Designing a nanobody against the sulfurtransferase GlpE

The surface this nanobody covers on GlpE, a bacterial thiosulfate sulfurtransferase, brings together helices, loops and short stretches of strand from both ends of the chain. Every structure and binding effect described here is computed, and none is measured.

Target sequence: MAPKHGERFVELCDSVRGQIRECTVADVHAKLEQGQEILLFDVREDHEWEKGHIPQSQHLGKGIIERDIEEKVPDPEAEVYLYCGGGYRSALAAENLQKMGYRNVISMDGGFRGWKEAGYAVET

Starting nanobody: QVQLQESGGGLVQAGGSLRLSCAASGNFDNIPGDGWYRQAPGKEREFVAGINQYGDHYADSVKGRFTISRDNAKNTVYLQMNSLKPEDTAVYYCAALGSRIGDDYWGQGTQVTVSS

Predicted starting complex, target first:
């Protein structure tokens, strides 16, 4: 069951979606099935990550991603995928990385919930 | 759908200047960013300059010589190229990265040739 979000939070996230890049869970799944190595970051909290995450993803929580992304992804033109539970937190993170000069950051719409609903593989 | 048309390329002597234009038309709303890329013969296409609502940025090889700008009323992006070097010789492409990763738009390219 998807969590209900407060109206102000939804409004904030909707305000950035026209200005960030997004993809679907199917887009990411297709890349992984093709054996592509992609930069895929889970921006959820530690406890969410520990309960399950997308194979080949790395954990980089929304609270720290701006501080730490340059060490992990020094090339601001690199293609970077972000996901959270449903695509809200990752949209905000994508906007912030764009402010830092990362032009090719993509937020996965549907998030980990959409990934699980599609029946795709999960790792713990 | 978005259509991009580059113009302003040509032949110029080293040390000279050119201004490239990229006019966009079509159903175009809140594109995350626009950019210029280039491809020299036998090389991979490389980033040159980009601009979005938060600012502009440049490849190290062109920093201080090239300036990207945007005219929102004309839906046009410019690349002012100063102090041109033979190494800048390439086909220059403008790009608009769409809000969905399947929706990137590219122009057909314009040739810039810098003679020594």
């Amino acid at each position: 069951m998807a969590p209900k979000h407060g109206e102000r939070f939804v409004e904030l996230c909707d305000s950035v979606r026209g200005q960030i890049r997004e993809c679907t869970v199917a887009d990411v799944h297709a890349k992984l099935e093709q054996g592509q190595e992609i930069l895929l970051f889970d921006v959820r909290e530690d406890h969410e990550w520990e309960k399950g995450h997308i194979p080949q993803s790395q954990h980089l929580g929304k609270g720290i991603i701006e501080r730490d992304i340059e060490e992990k992804v020094p090339d601001p033109e690199a293609e970077v995928y972000l996901y959270c539970g449903g695509g809200y937190r990752s949209a905000l993170a994508a906007e912030n990385l764009q402010k830092m000069g990362y032009r090719n950051v993509i937020s996965m719409d549907g998030g980990f919930r959409g990934w699980k609903e599609a029946g795709y593989a999960v790792e713990t | 759908q978005v259509q991009l048309q580059e113009s302003g390329g040509g032949l110029v002597q080293a040390g000279g200047s050119l201004r490239l234009s990229c006019a966009a038309s079509g159903n175009f709303d809140n594109i995350p960013g626009d950019g210029w890329y280039r491809q020299a013969p036998g090389k991979e296409r490389e980033f040159v300059a980009g601009i979005n609502q938060y600012g502009d940025h440049y490849a190290d090889s062109v920093k201080g010589r090239f300036t990207i700008s945007r005219d929102n009323a004309k839906n046009t992006v410019y690349l002012q190229m100063n102090s041109l070097k033979p190494e800048d010789t390439a086909v220059y492409y403008c790009a608009a990265l769409g809000s969905r990763i399947g929706d990137d738009y590219w122009g057909q390219g314009t040739q810039v040739t810098v003679s020594s």

Residues are numbered sequentially along each chain, without an antibody numbering scheme. Every change is to the binder, and each variant builds on the best design so far.

Variant 1 makes L97I in CDR3. The starting design has no reliable placement on GlpE, so the leucine's contacts are unknown. What happens to binding when the binder carries L97I?

Result: Predicted binding deteriorates, and leucine stays. The placement remains uncertain, leaving no contacts to explain the drop.

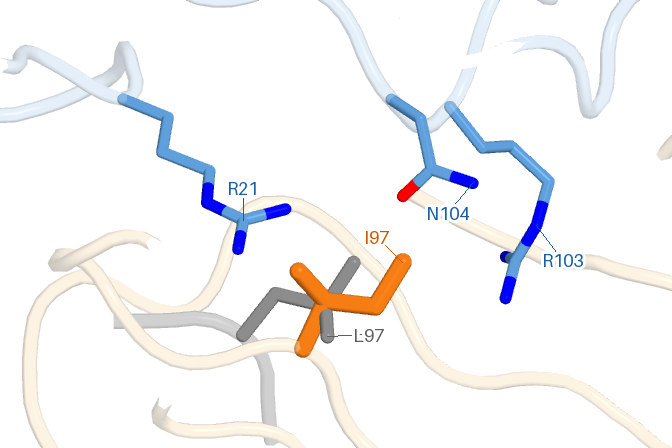
L97I is shown with target R21, R103 and N104, the old side chain in gray, the new one in orange and the target's residues in blue. These views use one predicted model apiece and draw its polar contacts as dashes; the text follows the consensus of the predictions, so the two can differ.

Variant 2 puts a bulky aromatic in place of a CDR3 aspartate, whose contacts are also unknown. Does D104W improve binding, or is it a liability?

Result: It is a predicted liability and is dropped. Losing the negative charge may matter, but without a trustworthy complex that is a guess.

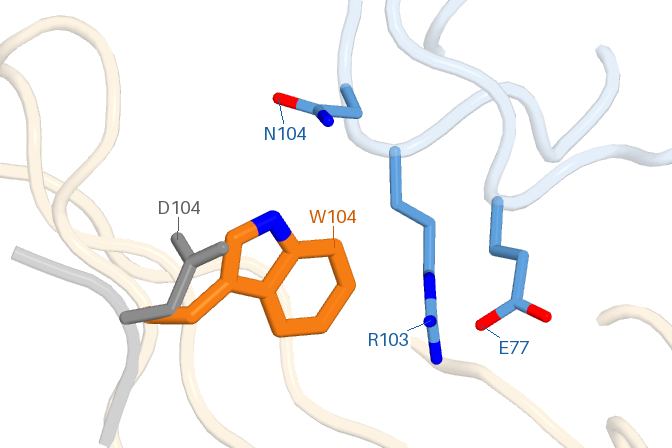
D104W is shown with target E77, R103 and N104, the old binder overlaid on the new pose.

Variant 3 adds a small branched side chain at a CDR2 glycine with no established contacts. Is the G55V variant a stronger binder than the best design so far?

Result: Yes, it is predicted to be stronger, and G55V is kept. The binder now takes a definite position, although V55 only grazes target Q98, K99 and G101. Valine allows less backbone freedom than glycine, so it may help by steadying the loop.

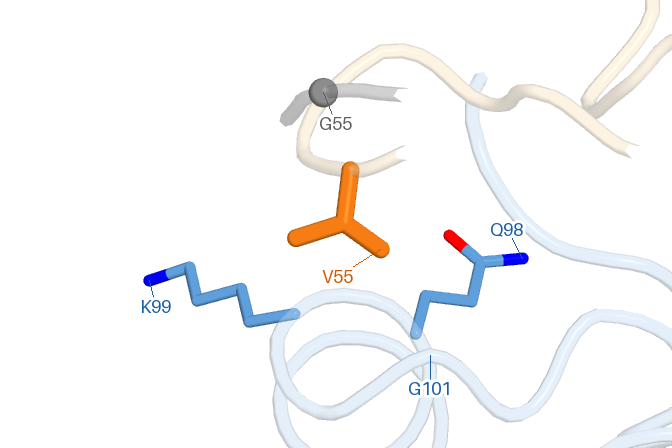
G55V is shown with target Q98, K99 and G101.

Variant 4 changes a CDR1 proline that rests against target Q19, I20 and R21. Following P32R, how does the binder compare with the best design so far?

Result: It binds comparably in the model, and proline stays. Arginine covers the same stretch plus target G18, and hydrogen-bonds to the backbone of G18 and I20. The cost of ordering a long, positive side chain near target R21 may offset those gains.

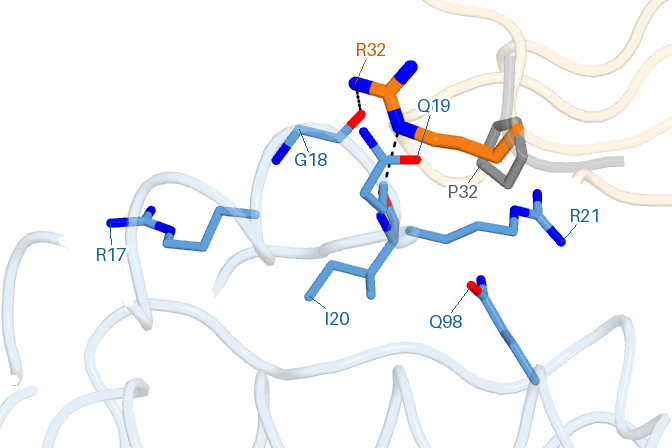
P32R is shown with target R17 through R21 and Q98.

Variant 5 combines G33V in CDR1 with H57T in CDR2. The glycine brushes target R103, and the histidine lies against target P76 and E77. Would you estimate that this pair strengthens, weakens or preserves binding?

Result: It preserves predicted binding, and neither change is kept. Binder V33 and F47 now contact target R103, and T57 hydrogen-bonds to it, but binder D34 and L97 lose their hold on it. The exchange appears to be even.

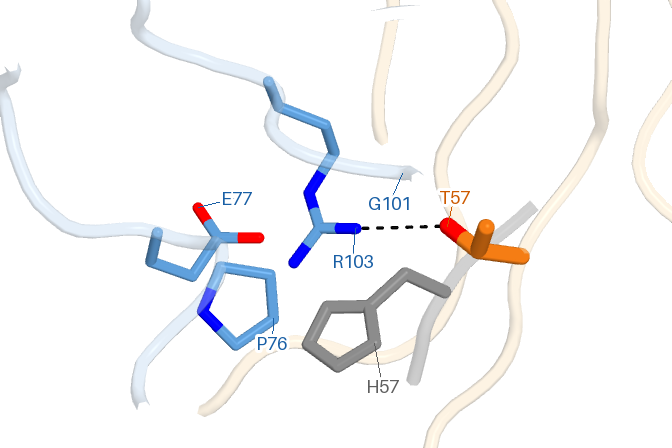
H57T is shown with target P76, E77, G101 and R103.

Variant 6 returns to the histidine beside target P76 and E77. What happens to binding when the binder carries H57K?

Result: Modelled binding deteriorates, so histidine stays. Lysine touches target P76 and G101 but forms no salt bridge with E77, and binder L97 loses contact with target R103. An unpaired positive charge may be costly here.

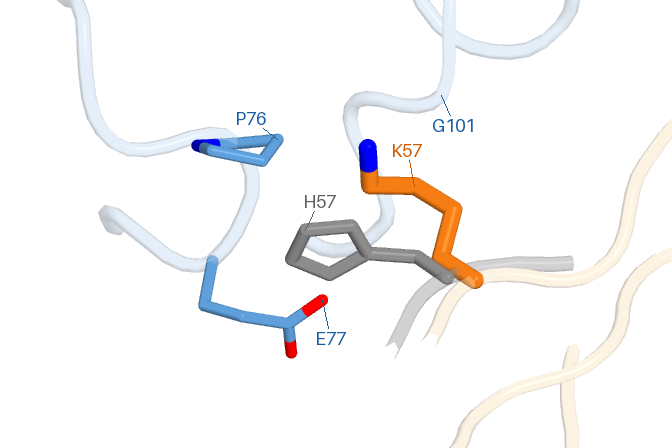
H57K is shown with target P76, E77 and G101.

Variant 7 makes D34E in CDR1, with G50Y and V55L in CDR2. The backbone of binder D34 hydrogen-bonds to target R103, G50 just reaches that arginine, and V55 skims target Q98, K99 and G101. Does the set improve binding, or is it a liability?

Result: It is a large predicted liability and is discarded. The model can no longer place the binder reliably. All three side chains grow, so crowding is plausible, but no single change can be blamed.

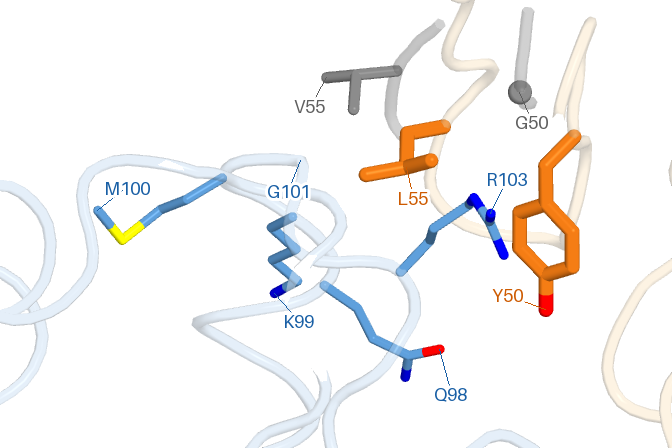
V55L and G50Y are shown with target Q98 through G101 and R103.

Variant 8 makes L97S and D104H in CDR3. The leucine leans on target R21 and R103, while the aspartate forms a salt bridge with R21. Is this variant a stronger binder than the best design so far?

Result: No, it is predicted to be far weaker and is dropped. No dependable complex emerges. Removing both a nonpolar contact and a charge partner from target R21 is a possible cause.

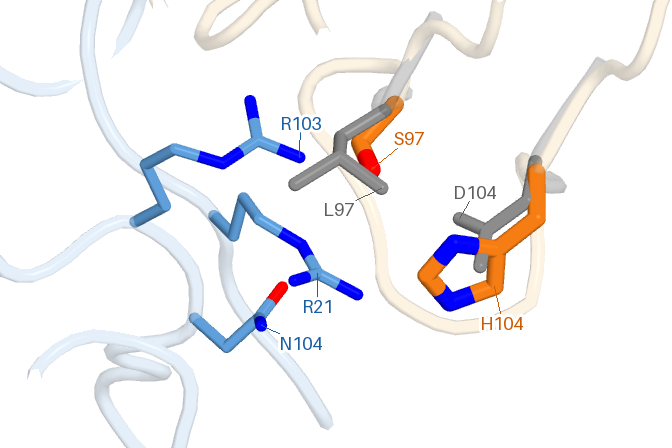
L97S and D104H are shown with target R21, R103 and N104.

Variant 9 changes each CDR, with N30W, Y54F and I101V. Binder N30 has no steady contact, and Y54 lies against target E95, Q98 and K99, hydrogen-bonding to E95. Binder I101 pairs backbones with target E22 and touches C23, D27 and I106. Following these changes, how does the binder compare?

Result: It is predicted to bind better, and all three are kept. Binder W30 grazes target G18, and F54 retains the ring's contacts without the hydrogen bond. Binder V101 keeps the backbone pairing and nestles among target R21, C23, Y81 and I106. A better nonpolar fit may contribute, though the credit cannot be divided.

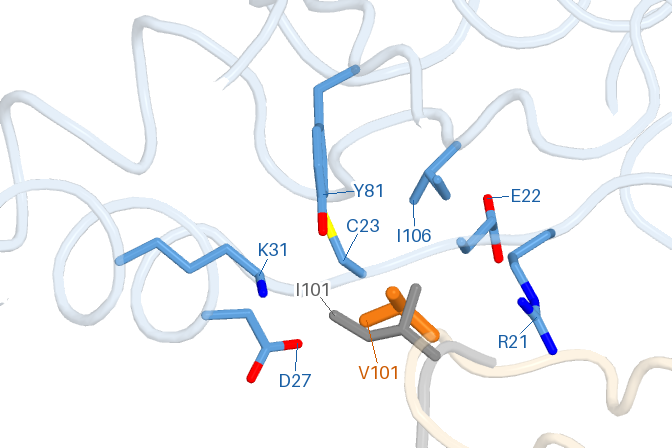
I101V is shown with target residues including R21, E22, C23, Y81 and I106.

Variant 10 makes P32V, Q53I and F54Y. Binder P32 now rests on target Q19, while in CDR2, Q53 hydrogen-bonds to target Q98 and F54 covers target E95, Q98 and K99. Would you expect binding to strengthen, weaken or hold?

Result: It weakens, by this prediction, and the set is dropped. Binder V32 touches target Q19, I20 and R21, I53 meets Q19, and Y54 hydrogen-bonds to Q19 and E95. These gains may not repay losing the bond to target Q98 and binder I31's contacts with target Q19 through R21.

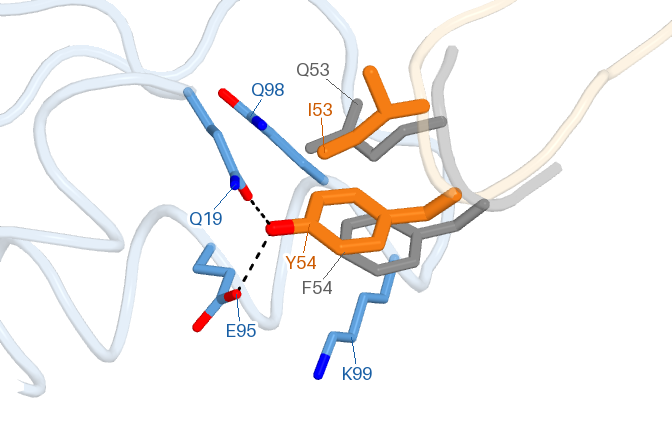
F54Y and Q53I are shown with target Q19, E95, Q98 and K99.

Variant 11 joins Q53I to the CDR3 changes S99L and G102N. Binder Q53 bonds to target Q98, S99 pairs backbones with target E22, and G102 has no lasting contact. What happens to binding with these changes?

Result: Predicted binding deteriorates sharply, and none is kept. Binder I53 again rests on target Q19, L99 preserves the backbone pairing, and N102 brushes target R21, while CDR1 loses contacts. Both variants carrying Q53I fare worse, which casts suspicion on it without isolating it.

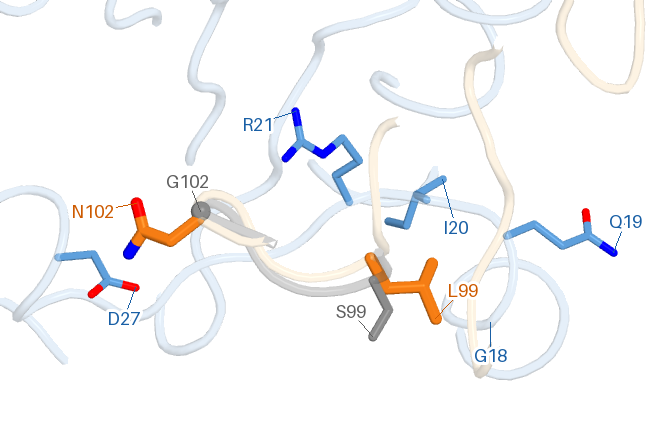
S99L and G102N are shown with target G18 through R21 and D27.

Variant 12 makes N52S and F54D in CDR2, and G98M in CDR3. Binder N52 hydrogen-bonds to the backbone of target Q98, F54 lies on the same helix, and the backbone of G98 bonds to target R21. Does this set improve binding, or is it a liability?

Result: It is a severe liability in the model and is discarded. The binder's position becomes uncertain, perhaps because the changes disturb both loops' footholds at once.

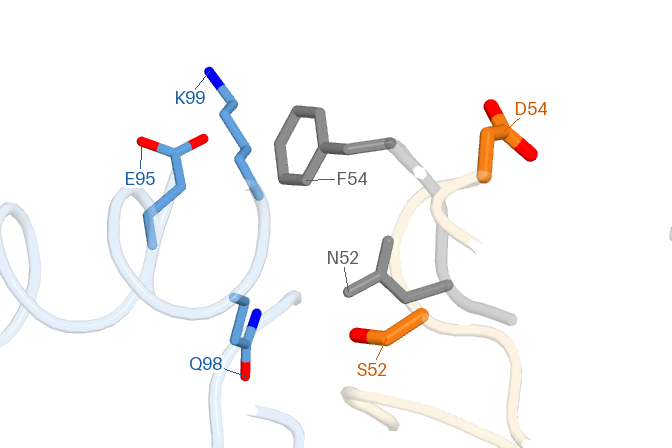
F54D and N52S are shown with target E95, Q98 and K99.

Variant 13 combines P32V, G33D and S99L. Binder P32 touches target Q19, the backbone of G33 bonds to target R103, and S99 pairs with target E22. Is this variant a stronger binder than the best design so far?

Result: Yes, it is computed to be stronger, and all three carry forward. Binder V32 sits against target I20 and R21, D33 forms a salt bridge with target R103, and L99 adds contact with target Q19. The charge pair is an attractive explanation, though untested alone. P32V and S99L also appear in weaker variants, so a set's outcome need not describe each member.

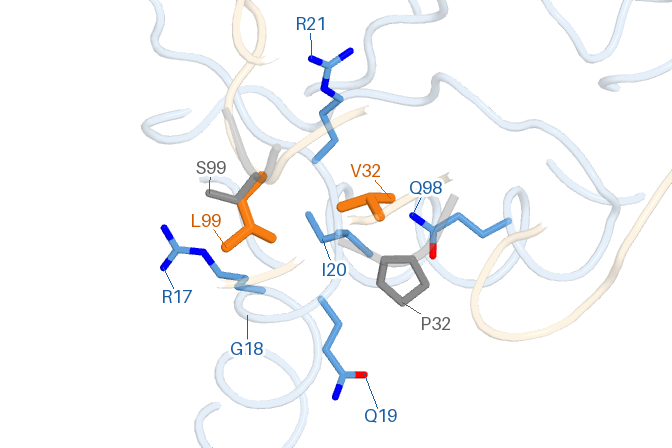
S99L and P32V are shown with target R17 through R21 and Q98.

Variant 14 makes D34L and L97F. Binder D34 now only skims target R103, and L97 rests against target R21 and N104. Following these changes, how does the binder compare?

Result: It is predicted to bind worse, and both are dropped. Binder L34 still only skims target R103, while F97 makes slight contact with target R21 and R103. Binder H57 also loses a hydrogen bond to target E77. The rigid ring may fit less well than leucine, or the aspartate may be missed.

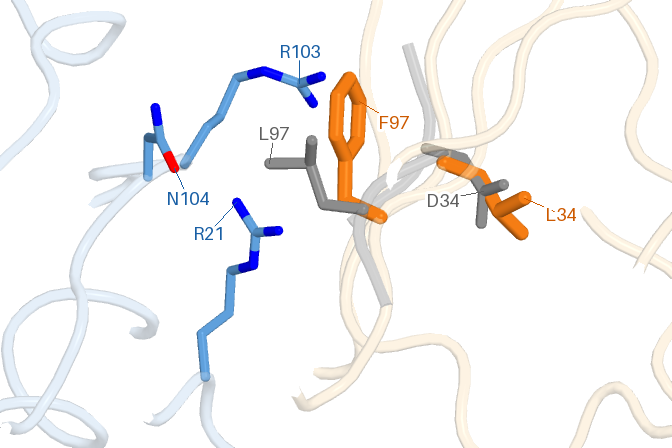
L97F and D34L are shown with target R21, R103 and N104.

Variant 15 changes only the CDR2 ring lying across target E95, Q98 and K99. What is your best estimate: does F54T strengthen, weaken or preserve binding?

Result: It greatly weakens predicted binding, so phenylalanine stays. Threonine reaches only target K99, and binder Q53 and H57 lose hydrogen bonds to target Q19 and E77, respectively. A broad ring probably spans the carbon-rich stems of these helix side chains in a way threonine cannot.

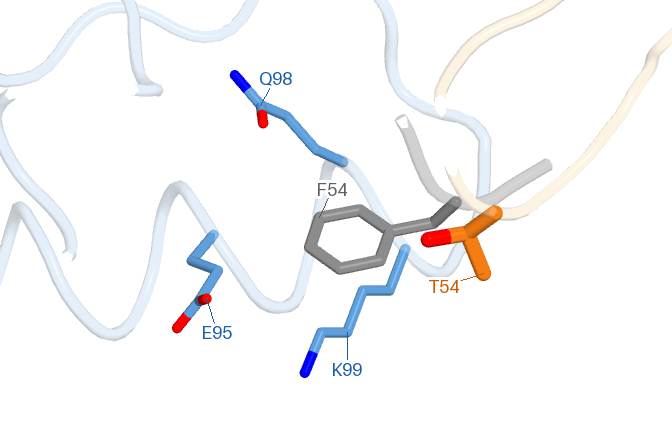
F54T is shown with target E95, Q98 and K99.

Variant 16 pairs H57T with L97R. The histidine hydrogen-bonds to target E77 and touches R103, while the leucine lies against target R21 and N104. Does the pair improve binding, or is it a liability?

Result: It improves predicted binding, and both are kept. Binder T57 only brushes target G101 and R103. Binder R97 retains leucine's contacts but brings positive charge close to target R21 and R103, which would ordinarily be unfavorable. The contacts do not explain this gain.

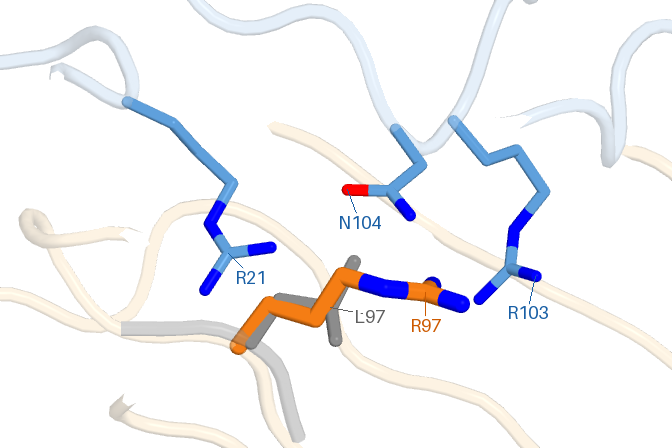
L97R is shown with target R21, R103 and N104.

Variant 16 is the best design overall, with a confidently modelled interface and far better predicted binding than the start. It carries N30W, P32V, G33D, Y54F, G55V, H57T, L97R, S99L and I101V.

Final nanobody: QVQLQESGGGLVQAGGSLRLSCAASGNFDWIVDDGWYRQAPGKEREFVAGINQFVDTYADSVKGRFTISRDNAKNTVYLQMNSLKPEDTAVYYCAARGLRVGDDYWGQGTQVTVSS

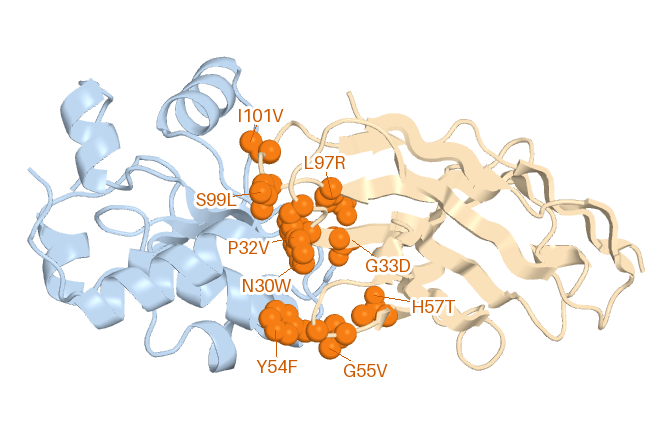
The final complex shows the target in pale blue, the binder in pale orange and side chains that differ from the start as orange spheres.

The predictions favor a binder that meets GlpE's arginines with acids: binder D33 pairs with target R103, and D104 with target R21. They favor an aromatic ring at binder position 54 across target E95, Q98 and K99, with N52 hydrogen-bonding alongside. The ring at 54 and the valine at 55 have the clearest support from single changes.

In the favored design, binder L99 and V101 pair their backbones with target E22, and the compact V101 side chain fits against target C23, Y81 and I106. Nonpolar binder W30 and V32 cover target Q19 through R21, while framework Y37 and F47 engage target E77 and R103.

The predictions disfavor a small polar residue at binder position 54, lysine at 57 and loss of the acid at 104. Less certainly, since the changes come in groups, they disfavor isoleucine at 53 and added bulk at 34, 50 or 98. Position 97 accommodates leucine or, alongside T57, arginine, whereas the variants with isoleucine, serine or phenylalanine there are all predicted to bind worse.